Q: How can a binder cover exposed leucine and valine on a helical surface while accommodating the charged side chains around them? That is the problem at this site on a PIN domain-containing protein from the Parcubacteria group.

The target is: MSATEKLLKVFLDTSALLSGLNSPLGASGLILSFFKLEKIQIVISQDVIEEAERALKNKFPLLRTALLDFLVSHPVITKKINSTELRRASSLLFTEDAPILAGALKGRVDVLVTLDKKFETMIKNKVKFEVLSPGEFLKKYKSELQS

The starting minibinder, 89 residues long, is: MKKKKNSKKYQREVKKYFKKFFKIFAKAFKRFKKKFPKIDPETLLEFLNFLIRILISFFKALRKPDEDPEEVFKNYFTVLKLIFRFFLD

A: The binder uses its second and third helices. Its F50, V79, I83 and F86 cover the patch around target L68 and L71, while its R53 and R85 form salt bridges with target D69 and E53. All structures and outcomes here are predictions, with no measured affinities behind them.

Q: With that as the working design, what does F50L/A61S/I83V do?

A: Predicted binding is weaker, and the mutant has no reliable placement. Binder F50 originally lies against target T65, L68 and D69, and binder I83 against L68, while A61 only grazes target H74. Shrinking both hydrophobic residues may uncover L68, though no replacement is isolated.

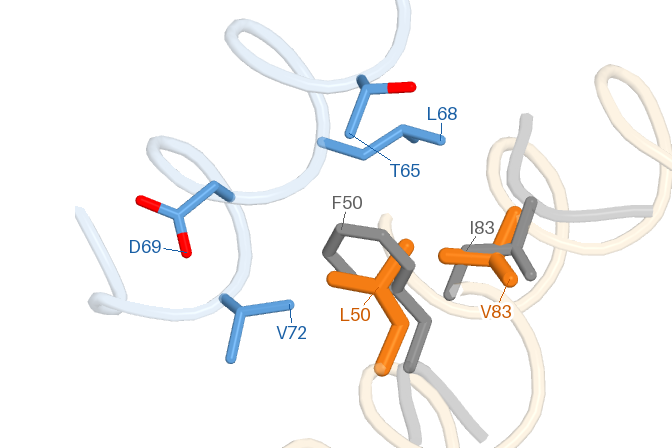
F50L and I83V are shown near target T65, L68, D69 and V72, with old side chains gray, new ones orange and target residues blue. Here and below, any dashes link polar atoms that lie close in one sampled model; some don't hold up in repeat predictions, and the text doesn't count them.

Q: What about K64L/E67H in the binder's loop?

A: It ranks worse. Binder K64 only brushes target H74, and E67 has no lasting contact. The mutant's position is uncertain, and those sparse contacts do not explain why.

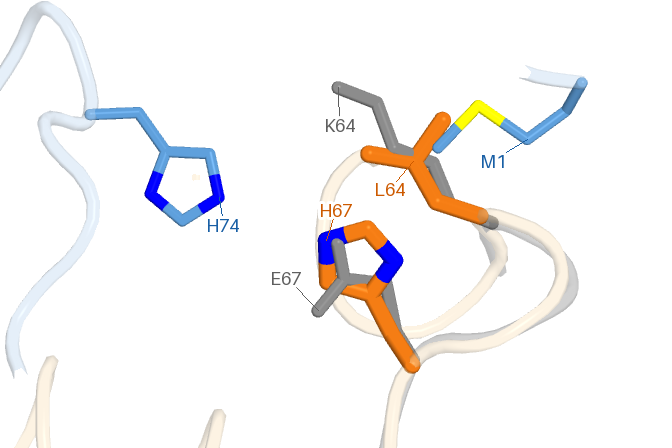
K64L/E67H is overlaid on the earlier pose, with target M1 and H74.

Q: And F86K?

A: Computed binding goes down. Binder F86, in helix 3, rests on target R64, L67 and L68, and its backbone hydrogen-bonds to R64. Lysine yields no dependable arrangement, plausibly because it removes the ring and brings a positive charge near that arginine.

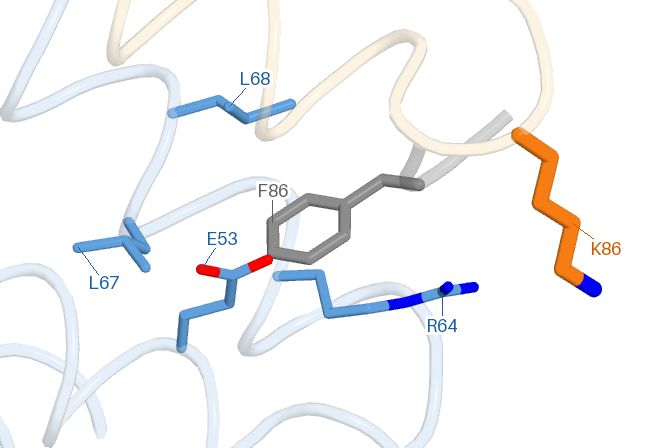
F86K is overlaid on the earlier pose near target E53, R64, L67 and L68.

Q: How does V79N fare?

A: The predicted effect is negative. Binder V79, also in helix 3, meets target L71, whereas the mutant cannot be placed reliably. A leucine side chain offers an amide no hydrogen bonds, so burying asparagine there is probably costly.

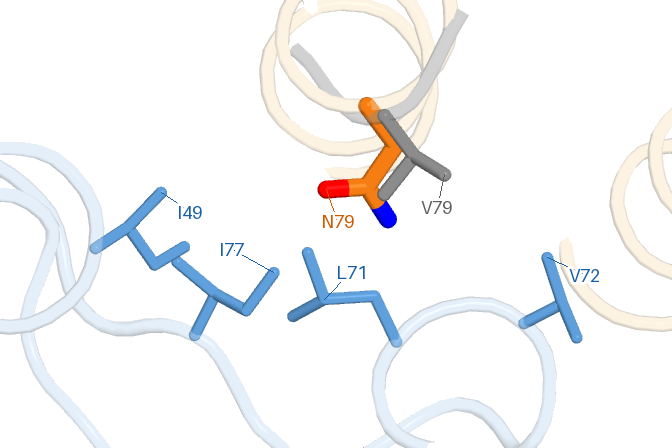
V79N is overlaid on the earlier pose near target I49, L71, V72 and I77.

Q: What happens with Y76L/F86Y?

A: Predicted binding is about the same, so the working design stays. Binder L76 loses the tyrosine's hydrogen bond and packing with target H74. Binder Y86 still covers target R64 and L68, without the L67 contact or backbone hydrogen bond. Gains elsewhere, including a hydrogen bond from binder S57 to the backbone of target V72, may compensate.

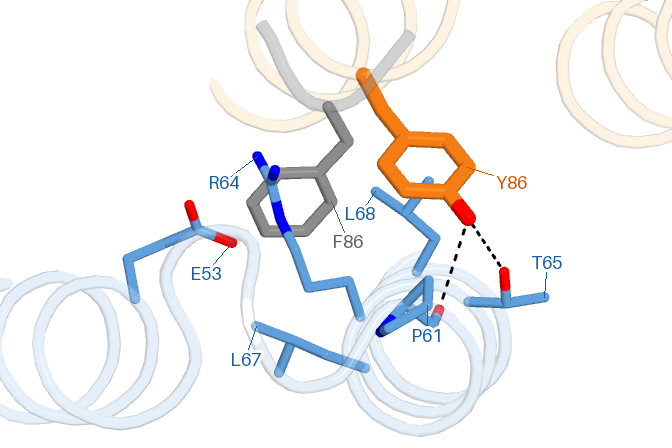
F86Y is shown with target E53, P61, R64, T65, L67 and L68.

Q: And F86Y alone?

A: This mutant ranks better and becomes the working design. The ring stays on target R64 and L68, and binder S57 gains packing with target H74, though some other contacts lapse. A hydroxyl may suit this polar border, but it shows no hydrogen bond here. The comparison also suggests that Y76L cancels the benefit in the previous mutant.

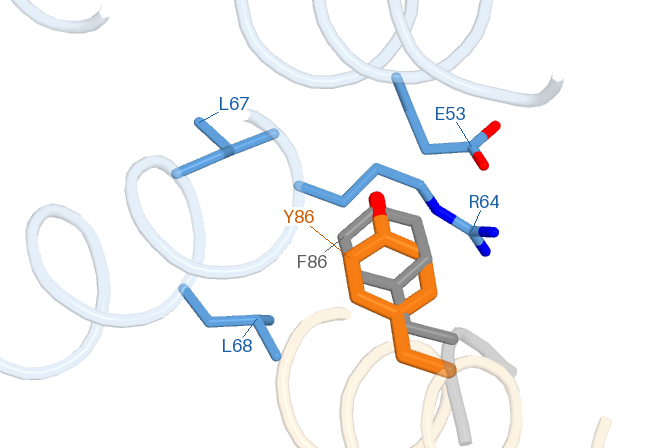
F86Y is shown beside target E53, R64, L67 and L68.

Q: What does F50R do?

A: Predicted binding is far weaker. Binder F50, in helix 2, spans target T65, L68, D69 and V72, and with arginine no clear binding mode emerges. Although arginine could in principle pair with D69, this spot appears to need a broad nonpolar face.

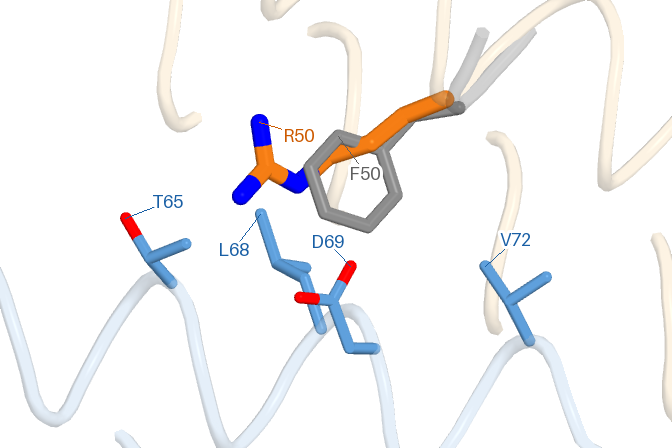
F50R is shown against target T65, L68, D69 and V72.

Q: How about D68L/V79K/L82R?

A: It is predicted to destabilize the complex greatly. Binder V79 and L82 sit against target L71 and E53 respectively, while loop residue D68 hardly reaches target K79. The mutant has no trustworthy pose. Burying positive charges near L71 is a likely cause, but the replacements cannot be separated.

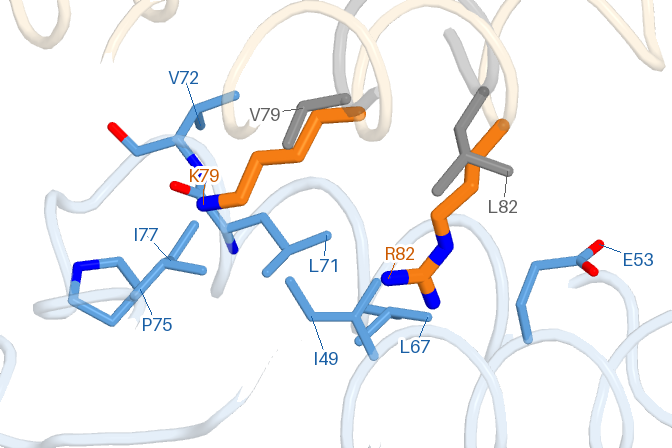
V79K and L82R are overlaid on the earlier pose near target I49, E53, L71 and V72.

Q: And F50V/D68Y?

A: Computed binding drops sharply, leaving the placement unresolved. Valine probably cannot span target T65, L68, D69 and V72 as binder F50 does. The loop replacement near target K79 could also contribute.

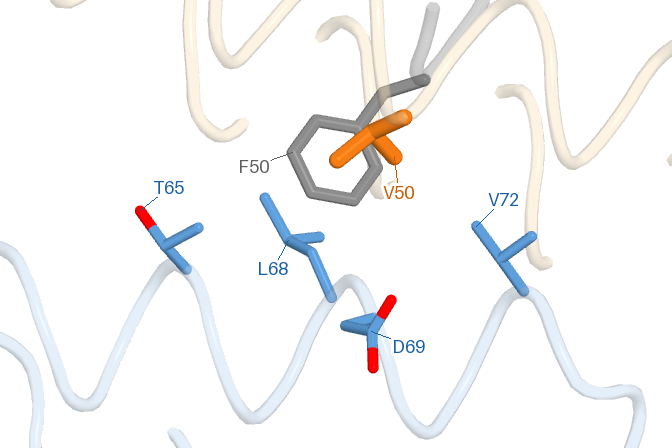
F50V is shown with target T65, L68, D69 and V72.

Q: What comes of R53Q/Y86I?

A: The mutant ranks far worse, with no convincing fit. Binder R53 forms a salt bridge with target D69, hydrogen-bonds to its backbone and leans on target V72. Glutamine lacks the charge, and isoleucine lacks the ring covering target R64 and L68. Either loss could be responsible.

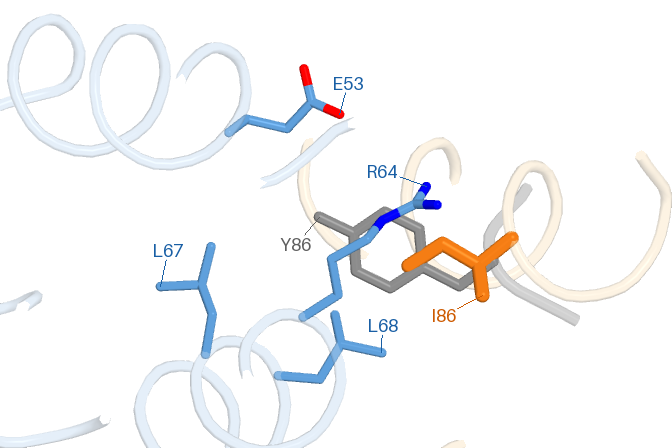
Y86I is overlaid on the earlier pose near target E53, R64, L67 and L68.

Q: What about Y86D?

A: The predicted effect is strongly negative. Binder Y86 lies across target R64 and L68, while the aspartate mutant has no settled position. With lysine also unfavorable here, aromatic surface seems to matter more than charge of either sign.

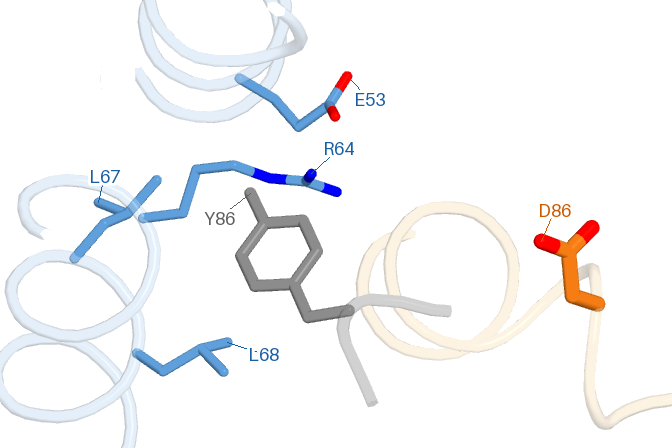
Y86D is overlaid on the earlier pose beside target E53, R64, L67 and L68.

Q: How does A26G/K74R fare?

A: Predicted binding is far stronger, and both replacements enter the working design. Binder K74, in helix 3, has no steady partner, but arginine hydrogen-bonds to the backbone of target I77 and lies along target K79, despite their like charges. Binder Y86 also gains a hydrogen bond to target E53. Arginine's reach is a plausible explanation, although A26G, off the interface in helix 1, may contribute.

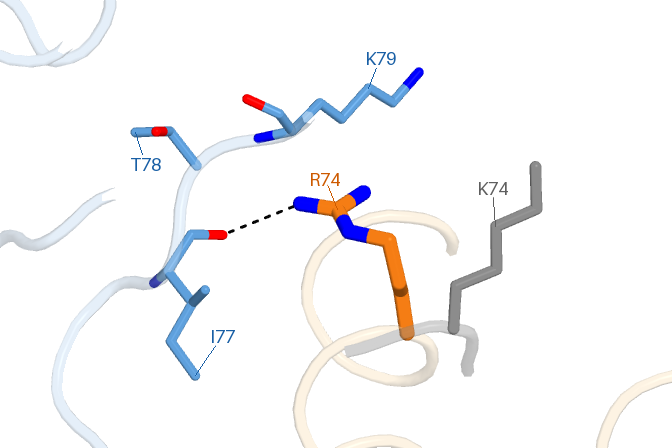
K74R is shown beside target I77, T78 and K79.

Q: And L82A?

A: Computed binding goes down. Binder L82, in helix 3, lightly touches target I49, E53, L68 and L71, and alanine no longer reaches I49. Binder I83 also leaves target L68, and Y86 loses its bond to E53. Alanine probably leaves this space underfilled.

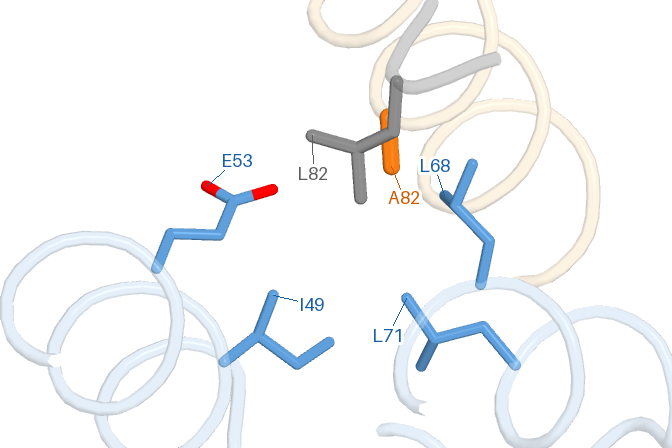
L82A is shown among target I49, E53, L68 and L71.

Q: What does K20I/E46L/L82V do?

A: It is predicted to stabilize the complex, and becomes the working design. Binder V82 fits against target E53, L68 and L71, which leucine only skims, and binder L46 settles on target T65, which glutamate hardly touches. Binder Y86 trades its hydrogen bond to E53 for bonds to target T65 and the P61 backbone, while binder T78 regains one to target Q46. Position 20 stays off the interface. Closer packing may explain the gain, but no single replacement can take the credit.

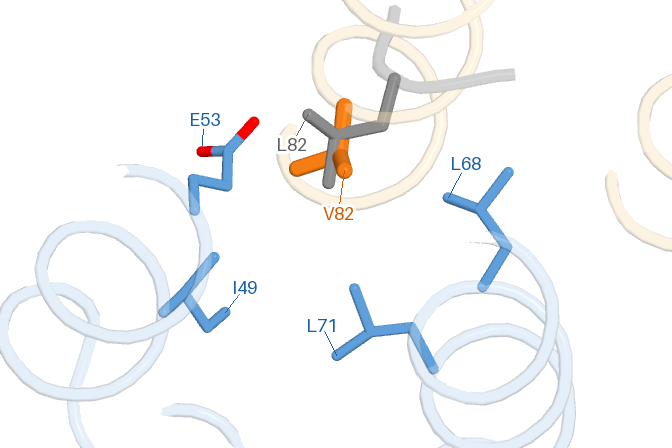
L82V is shown among target I49, E53, L68 and L71.

Q: What follows from V82A?

A: Predicted binding is weaker. Valine's packing on target E53, L68 and L71 dwindles to glancing contact. Binder Y86 loses its bond to the backbone of target P61, and binder F87 leaves L68, suggesting that valine helps seat this end of helix 3.

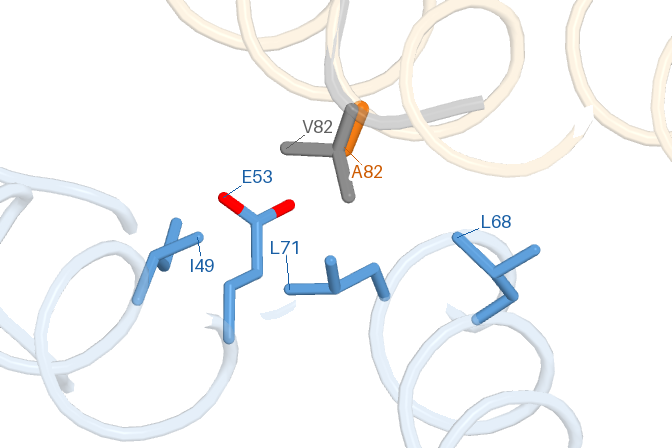
V82A is shown with target I49, E53, L68 and L71.

Q: And V14A/V82A?

A: This also ranks worse than the working design. Binder position 14, in helix 1, has no lasting target contact either way, and A82 again scarcely reaches target E53, L68 and L71. New packing between binder T78 and target I77 apparently does not compensate.

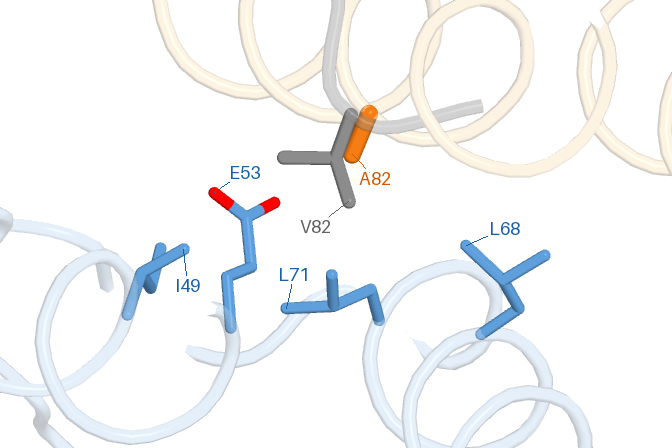
V82A is shown facing target I49, E53, L68 and L71.

Q: How about P37L/T78I?

A: The predicted effect is negative. Binder T78 hydrogen-bonds to target Q46, whereas isoleucine simply rests against Q46 and target I77. The lost bond may outweigh the added surface, though replacing binder P37, away from the target, could also affect the fold.

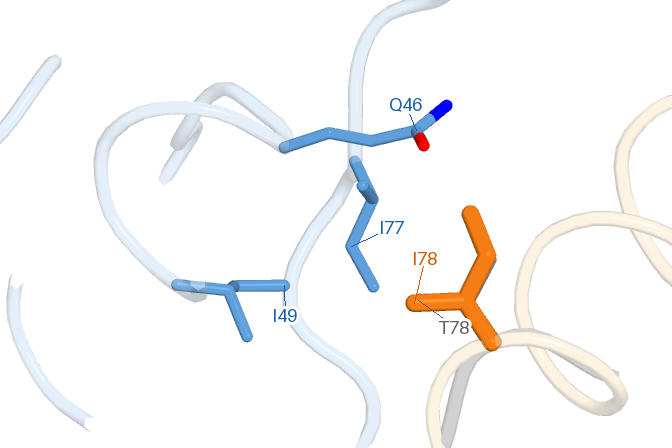
T78I is shown near target Q46, I49 and I77.

Q: What happens with Q11F/I54L?

A: Computed binding is essentially unchanged, and neither replacement is kept. Binder position 11 stays off the interface, while position 54 goes from grazing target H74 to lying against target V72. Binder R53 and S57 also gain contact with V72, but S57 leaves H74 and binder L46 leaves target T65. These shifts seem to cancel.

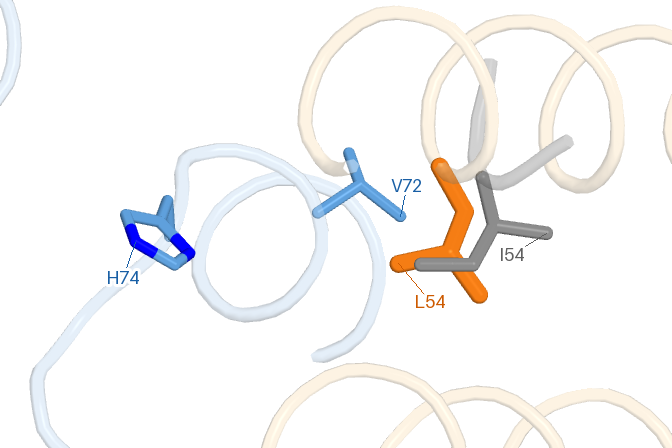
I54L is shown with target V72 and H74.

Q: Which design is best overall?

A: The one carrying K20I/A26G/E46L/K74R/L82V/F86Y. It ranks far better than the start, and its interface is predicted with confidence.

Its sequence is: MKKKKNSKKYQREVKKYFKIFFKIFGKAFKRFKKKFPKIDPETLLLFLNFLIRILISFFKALRKPDEDPEEVFRNYFTVLKVIFRYFLD

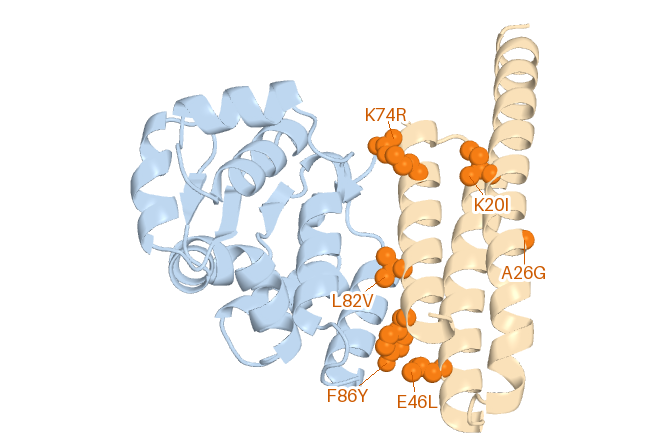
The whole final complex is shown with the target pale blue, the binder pale orange and side chains that differ from the start as orange spheres.

Q: What does this target want from a binder?

A: The predictions favor a nonpolar center over target L68, L71 and V72. On the binder, that means phenylalanine at 50, valine at 79 and a hydrophobic residue larger than alanine at 82, where valine packs well. Position 86 favors an aromatic ring, preferably tyrosine, which can also hydrogen-bond at the border.

Around that center, the favored design pairs binder R53 and R85 with target D69 and E53, binder T78 with target Q46, and binder S57 and Y76 with target H74. Its R74 lies along target K79 and its L46 on target T65, though neither replacement is assessed alone.

The predictions argue against charge at binder positions 50 and 86, a polar residue at 79 and alanine at 82. Less directly, they discourage shrinking F50 or giving up the polar contacts of R53 and T78.